# Shaping a minibinder against a bacterial diphosphatase

The target was a bacterial diphosphoinositol-polyphosphate diphosphatase, or possibly one domain of it. Its site consisted mostly of loops, against which a 69-residue minibinder laid its third helix. Nothing here was measured: all structures and binding outcomes are computational predictions.

Target sequence: MNKNWLSSRNRGKLWLTLVLPLFLAFMTAGTTDCEQAGPRPENWAQPVKLAGVSNLYKVSDQLYRCAQPAAAGFKELEKLGIKTVVNLRSEHSDRNLLAGTNLKYYEIPSKATQVQEADLLKFLQIVTNPEDGPYLVHCHHGADRTGLFVAVYRVVVQDWPREEAIREMQKGGFGFHSTYTNIVKYLQTFDPEKFRRALKNRDTLHFSYFF

Starting binder: MTKLEILEQIIEQMKKLGMDEEDIKEAEELAEKLKNGELTAEQTNEGMMYVMDDVEDEEERLDDEENNQ

Here is the predicted structure of the unmutated complex.
Amino acid sequence: MNKNWLSSRNRGKLWLTLVLPLFLAFMTAGTTDCEQAGPRPENWAQPVKLAGVSNLYKVSDQLYRCAQPAAAGFKELEKLGIKTVVNLRSEHSDRNLLAGTNLKYYEIPSKATQVQEADLLKFLQIVTNPEDGPYLVHCHHGADRTGLFVAVYRVVVQDWPREEAIREMQKGGFGFHSTYTNIVKYLQTFDPEKFRRALKNRDTLHFSYFF
Amino acid sequence: MTKLEILEQIIEQMKKLGMDEEDIKEAEELAEKLKNGELTAEQTNEGMMYVMDDVEDEEERLDDEENNQ
Repeated sequence: MNKNWLSSRNRGKLWLTLVLPLFLAFMTAGTTDCEQAGPRPENWAQPVKLAGVSNLYKVSDQLYRCAQPAAAGFKELEKLGIKTVVNLRSEHSDRNLLAGTNLKYYEIPSKATQVQEADLLKFLQIVTNPEDGPYLVHCHHGADRTGLFVAVYRVVVQDWPREEAIREMQKGGFGFHSTYTNIVKYLQTFDPEKFRRALKNRDTLHFSYFF
Repeated sequence: MTKLEILEQIIEQMKKLGMDEEDIKEAEELAEKLKNGELTAEQTNEGMMYVMDDVEDEEERLDDEENNQ
């Protein structure tokens, strides 16, 4: 493949509210007939309804995942007990949307086409601090980038088999796009012990981490 | 939905966003090749990944302008 998708941007005239419903339709296309098998496993992320927060699921007692929250949604997340927000979007900041909340906030700009282990480690370092949890992680749709990061959390932090983490990501109803074969291949091949050692060494080598 | 149907919806979204005509043309060429059976599954997935990435970049930029202007 030698296609070069270098795009010159042309700022559209459309408002973002029209765009969001169209991409929700994309999410359902990835959940075809394979979704008919059995009830949802109890250890998979469980859906949560919250005004202003689409695609919201509880991953664990310390971690939730969702699509981009609206401003009112961040206030609802705070009322739900979320303490810290992790934004995975590469070109969108939540800072103005978080106005009026006391939510702690991290940005880890990422692209679904480019898996970066440094970003995954940064995420794991953030969400393994029990003092600042529970955490919410999101991207635009809460499906692809969020799916990758949560799958890594499942394997590294919760000791899930990688195959179950991949199945949850693809079949859990989040809208993961099957075109991101790079994400599935990464999850099939990465070394979880590399992350576990780095998390352990952070605790013993934290001075070098600051530099 | 089939991958062709998804790609056609993405192309319509690119047009609504007013994205670069050359990028729209490249996505339309990808859709035509897919329709004609000219792509492997891997070629289809790779091409669609980059088209989706371009749309996502534009949408994130528009969201940022709305929320952070």

At one end of the site, the target's Thr113, Thr179 and Tyr180 offered a surface for packing. The middle held positively charged Arg89, Lys111 and Arg145, along with His140 and acidic Glu91. His92, Ser93, Asn96 and Leu97 formed the other end. Each mutant was built from, and compared with, the best design so far, called the current lead. All swaps were in the binder.

## 1. Leu17 to Ala and Asp63 to Pro

Leu17, in helix 1, had no steady target partner. Asp63, in helix 3, formed a salt bridge with target Arg89 and rested against His92. With these swaps, predicted affinity fell far below the current lead's.

The mutant could not be placed reliably on the target. Proline removes the charge and tends to disrupt helices, making it the likelier culprit, although alanine may also have weakened the binder's own packing. The starting design stayed.

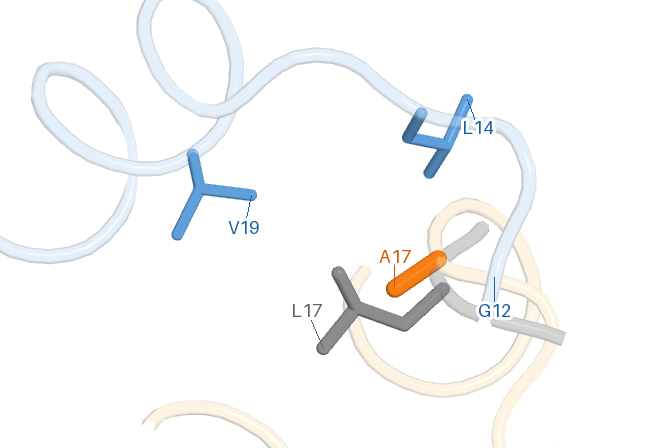
Leu17 to Ala overlaid on the earlier pose, with the old side chain gray, the new one orange, and target Gly12, Leu14 and Val19 blue. The close-ups each come from a single predicted structure, whose polar contacts are dashed; the text counts only contacts that most of the models share.

## 2. Asp57 to Glu

Asp57, in helix 3, paired with target Lys111 but sat near the like charge of Glu91. With glutamate there, the modelled association seemed to improve, and this mutant became the current lead.

The binder shifted, and Glu57 kept both charged neighbours while also packing against Glu91. Its extra methylene may have given a better fit at this stage without sacrificing the salt bridge.

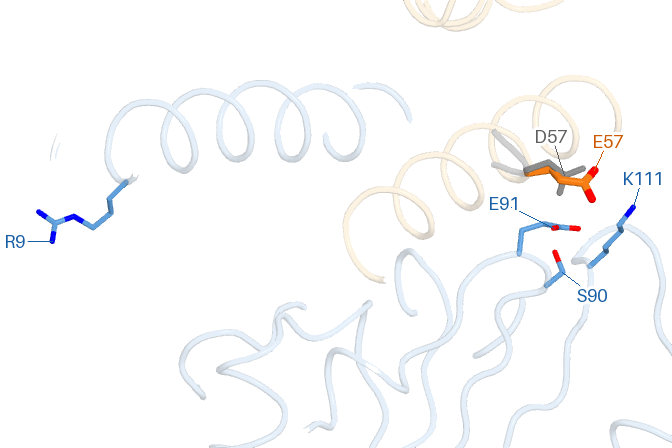
Asp57 to Glu, with target Ser90, Glu91 and Lys111.

## 3. Met49 to Tyr, Glu59 to Phe and Asp63 to Leu

Along helix 3, Met49 touched target Thr113, Tyr180 and Asn182, Glu59 touched His140, and Asp63 engaged Arg89 and His92. Taken together, the swaps were predicted to make binding far weaker than the current lead's.

No dependable binding arrangement emerged, and the mutant was dropped. Replacing two acids with greasy side chains probably suited this polar surface poorly, but no single swap could be blamed.

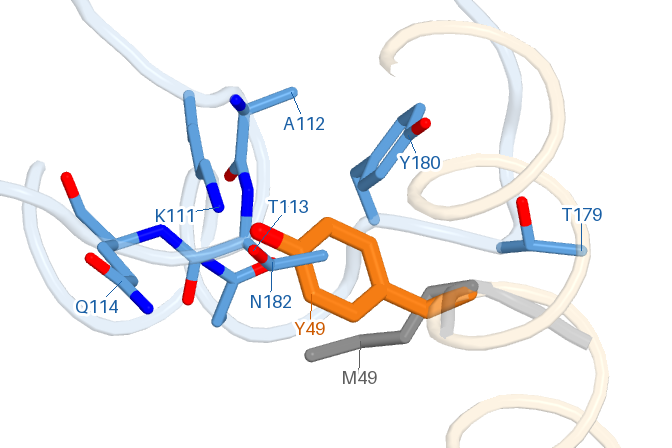
Met49 to Tyr overlaid on the earlier pose, with target Thr113, Thr179, Tyr180 and Asn182.

## 4. Asn67 to Asp

Near the end of helix 3, Asn67 hydrogen-bonded to target His92, bonded through its backbone to Asn96, and leaned on Leu97. Put simply, aspartate was predicted to make the binder stick more tightly, and it was carried forward.

Asp67 kept the same partners, while a shift took binder Glu59 off target His140. The contacts did not explain the gain, though extra negative charge may have suited the site's basic residues.

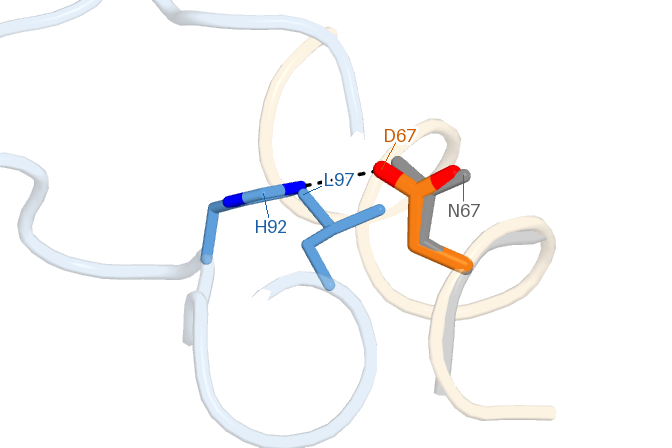
Asn67 to Asp, with the old binder overlaid on the new pose beside target His92 and Leu97.

## 5. Ile6 to Tyr, Glu57 to His and Asp67 to Asn

Ile6, in helix 1, made no lasting target contact. Glu57 paired with target Lys111, and Asp67 met His92, Asn96 and Leu97. In the prediction, this mutant looked like a far worse binder than the current lead, and it was set aside.

The binder sat differently, with Tyr6 against target Phe26 and neither His57 nor Asn67 steadily engaged. Losing two acids may have released helix 3, or tyrosine may have favored a competing placement.

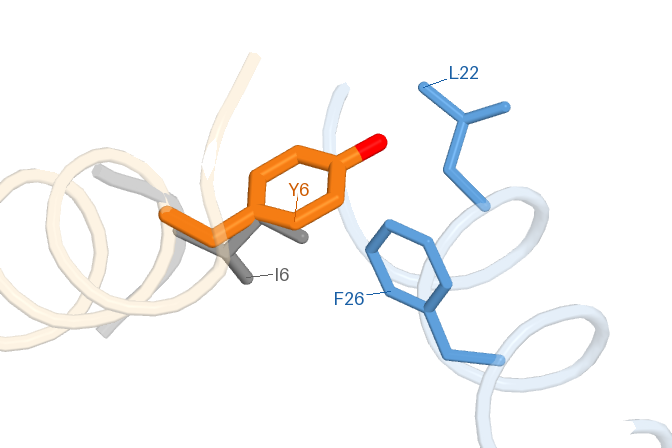
Ile6 to Tyr, with the old binder overlaid on the new pose beside target Leu22 and Phe26.

## 6. Met49 to Ser

Met49 lay against target Thr113, Thr179, Tyr180 and Asn182. On swapping it for serine, computed affinity dropped sharply, so the current lead stood.

There was no trustworthy pose to inspect. Serine is much shorter than methionine, and with the rest of this helix unchanged, perhaps nothing made up for the lost packing.

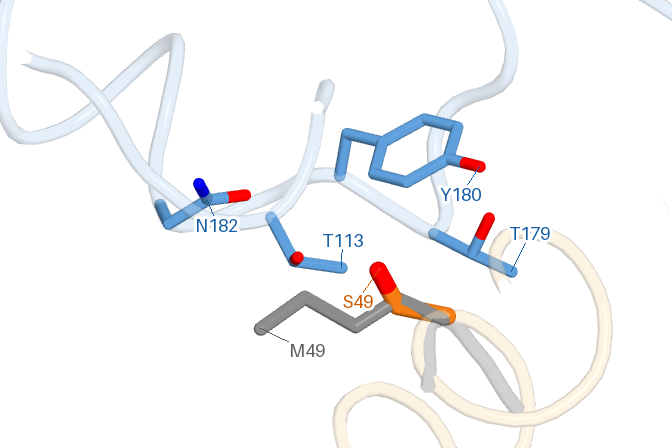
Met49 to Ser overlaid on the earlier pose, with target Thr113, Thr179, Tyr180 and Asn182.

## 7. Met49 to Ser and Glu56 to Asp

Met49 covered the patch around target Tyr180, while Glu56, two turns along, hydrogen-bonded to His140 and formed a salt bridge with Arg145. With both swaps, the modelled association seemed to improve, and both entered the current lead.

Ser49 touched Thr179 and Tyr180, and Asp56 kept glutamate's partners. As the binder shifted, its Asp53 gained hydrogen bonds to Tyr180 and the Thr113 backbone, and its Arg61 paired with target Glu91. The shorter acid may have reseated the helix in a way that accommodated serine. Asp56 thus reversed the predicted outcome of Ser49 alone, but it was never tested beside Met49.

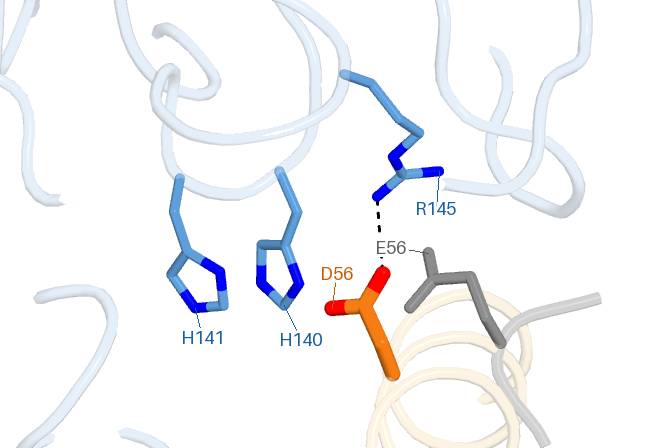
Glu56 to Asp, with target His140, His141 and Arg145.

## 8. Ile10 to Glu, Gln43 to Glu and Met48 to Ile

Ile10 in helix 1 and Gln43 in helix 3 lacked steady target partners, whereas Met48 touched target Thr179. Taken as a set, the swaps were expected to tighten binding, and all three were kept.

Ile48 still met Thr179, and neither new glutamate engaged the target steadily. After a shift, binder Lys3 reached Thr179, and Ser49 traded packing on that residue for a hydrogen bond to its backbone. Better seating or added negative charge could have helped, but the swaps were not separated.

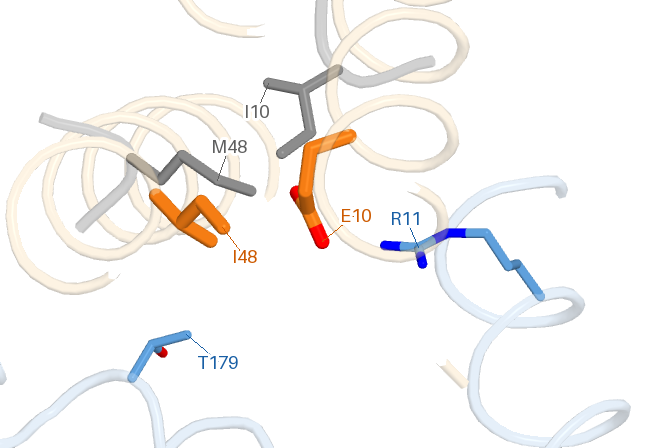
Met48 to Ile and Ile10 to Glu, with target Arg11 and Thr179.

## 9. Ile48 to Glu

Ile48 rested on target Thr179. In short, glutamate was predicted to make the binder stick far less tightly, and isoleucine stayed.

No convincing complex was found. Both methionine and isoleucine had offered a nonpolar surface here, so the likely cost was partly burying a charge without a partner.

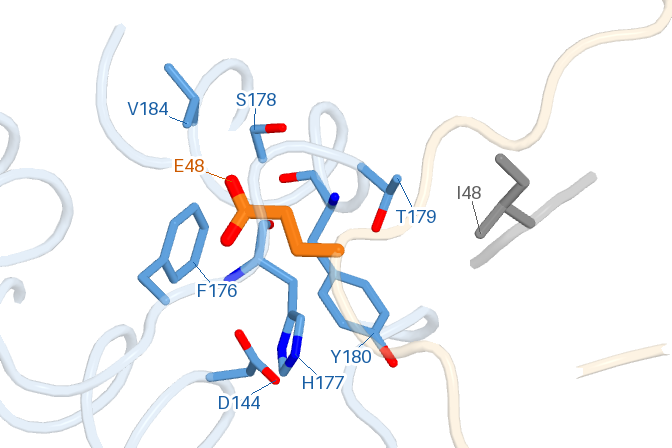
Ile48 to Glu overlaid on the earlier pose, with target Asp144, His177, Thr179 and Tyr180.

## 10. Glu57 to Asp

Glu57 packed against target Glu91 and Lys111, forming a salt bridge with the latter. In the model, this reversion looked neither better nor worse than the current lead, which kept Glu57.

Asp57 preserved the bridge and hydrogen-bonded to target Ser90, perhaps offsetting lost packing on Lys111. Glutamate's earlier advantage apparently depended on the surrounding design.

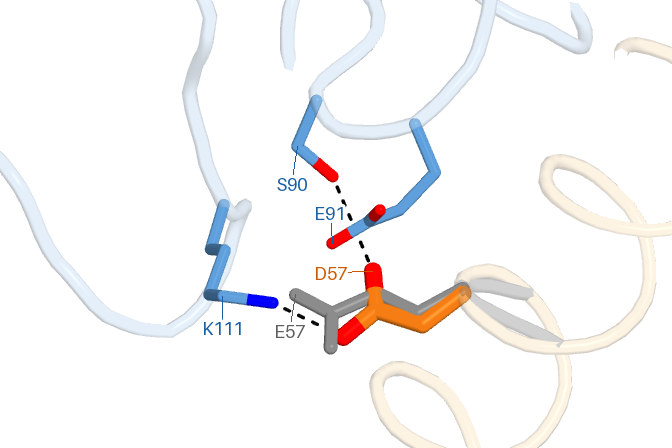
Glu57 to Asp, with target Ser90, Glu91 and Lys111.

## 11. Asp56 to Phe and Asp64 to Glu

Asp56 engaged target His140 and Arg145. Further along helix 3, Asp64 touched His92 and hydrogen-bonded to the Ser93 backbone. Predicted affinity was greatly diminished by the pair, and neither swap was kept.

Phe56 lay against target His141, without the acid's hydrogen bond or salt bridge, while Glu64 retained its partners. The lost polar contacts probably mattered, although the longer Glu64 could also have disturbed the fit.

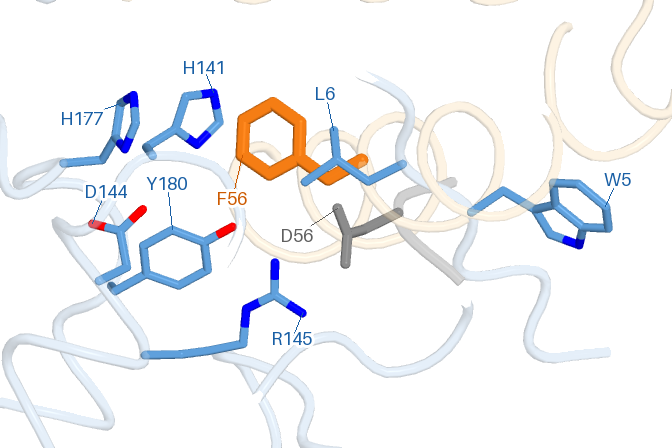
Asp56 to Phe, with target His141, Arg145, His177 and Tyr180.

## 12. Lys3 to Ser

Lys3, in helix 1, touched target Thr179. With serine, the computed association seemed to hold, and the current lead was unchanged.

Ser3 had no steady partner, and binder Ser49 lost its bond to Thr179, but binder Met52 moved against that threonine. These contacts were probably minor or interchangeable.

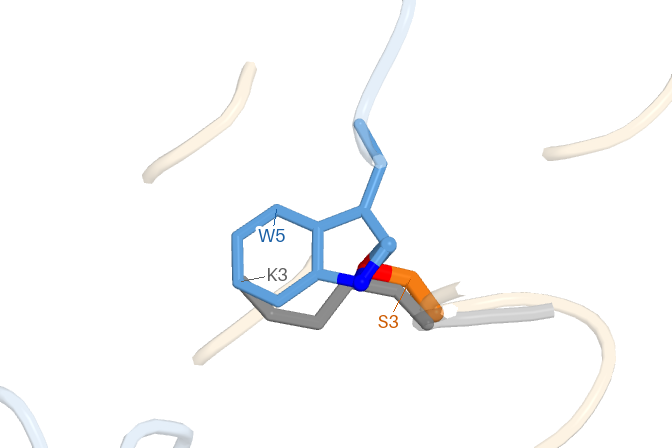
Lys3 to Ser, with the old binder overlaid on the new pose beside target Trp5.

## 13. Asp53 to Glu

Asp53, in helix 3, hydrogen-bonded to target Thr113 and Tyr180. Taken alone, the swap was predicted to leave binding about as tight as before, so Asp53 stayed.

Glu53 held on to Thr113 and gave up Tyr180, instead reaching target Lys111 and the Ala112 backbone. This loop seemed to accept either acid by offering alternative partners.

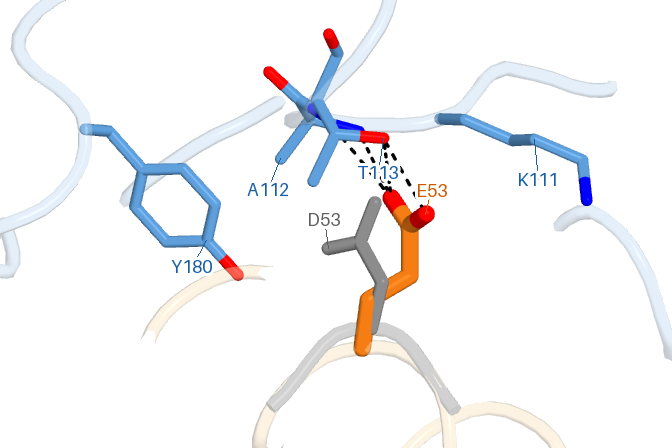
Asp53 to Glu, with target Lys111, Ala112, Thr113 and Tyr180.

## 14. Lys3 to Thr

Lys3, resting on target Thr179, was exchanged for a short, branched side chain. Put simply, the binder was expected to stick much as before, and the swap was not adopted.

Thr3 made no lasting contact, and binder Ser49 again lost its hydrogen bond. Like the serine result, this suggested that lysine contributed little.

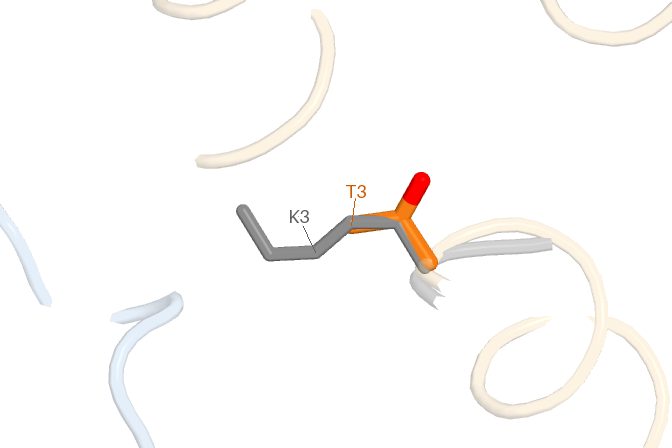
Lys3 to Thr, with the old binder overlaid on the new pose and no target residue near enough to draw.

## 15. Asp64 to Thr

Asp64 lay against target His92 and bonded to the Ser93 backbone. The modelled mutant looked like a much worse binder than the current lead and was discarded.

Thr64 bonded to the target's Glu91 backbone instead. Binder Arg61 lost its salt bridge, and Asp67 and Asn68 lost hydrogen bonds to target Asn96 and Ser93, respectively. Threonine, uncharged and branched near the backbone, may have unsettled this whole end of the helix.

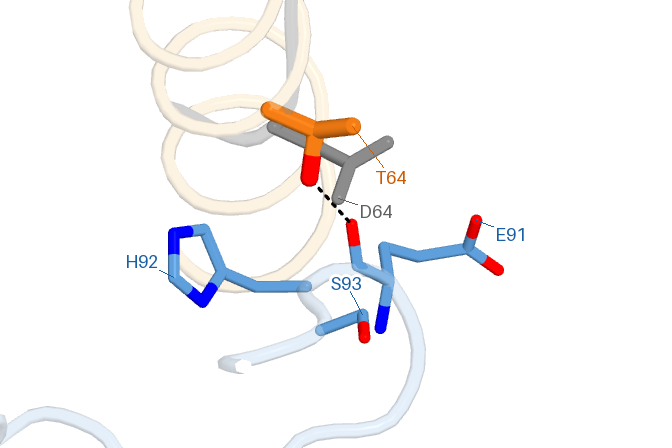
Asp64 to Thr, with target Glu91, His92 and Ser93.

## 16. Asp56 to Phe

Asp56, the partner of target His140 and Arg145, was now swapped on its own. Predicted affinity diminished, and the current lead stood.

Phe56 packed against target His141 and His177, which apparently did not repay the lost polar bonds. The decline was smaller than in mutant 11, suggesting that Glu64 had added a cost there despite keeping its contacts.

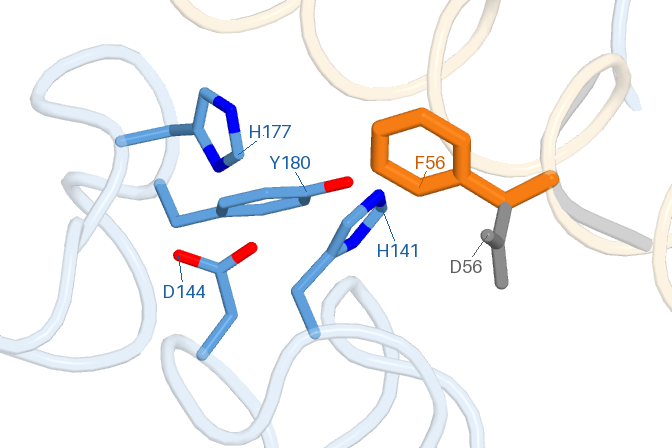
Asp56 to Phe, with the old binder overlaid on the new pose beside target His141, Asp144, His177 and Tyr180.

## What this target wants

The best design was mutant 8, predicted to bind far better than the start and with a confidently modelled interface. It carried Ile10 to Glu, Gln43 to Glu, Met48 to Ile, Met49 to Ser, Glu56 to Asp, Asp57 to Glu and Asn67 to Asp.

Final binder: MTKLEILEQEIEQMKKLGMDEEDIKEAEELAEKLKNGELTAEETNEGISYVMDDVDEEEERLDDEEDNQ

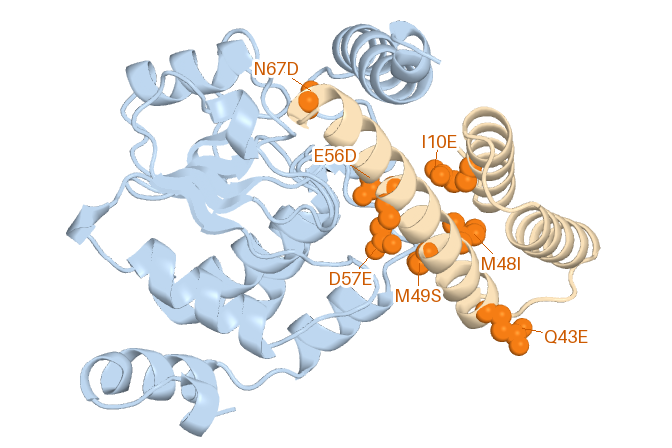
The final complex, with the target pale blue, the binder pale orange and side chains that differ from the start as orange spheres.

The predictions favored a helix with an acidic face toward the target's basic residues and loop backbones. They preferred aspartate at binder position 56, facing His140 and Arg145, and at 64 and 67, around His92. Either acid served at 53, beside Thr113, and, in the final design, at 57, beside Lys111. Binder Glu60 and Asp63 also bridged to target arginines, though the former was never changed and the latter never changed alone.

Near target Thr179 and Tyr180, the predictions favored a nonpolar side chain at binder position 48, and accepted serine at 49 only alongside Asp56. Position 3 tolerated small polar residues. They argued against glutamate at 48, phenylalanine at 56, threonine at 64, and combinations of swaps that stripped acids from the binding face.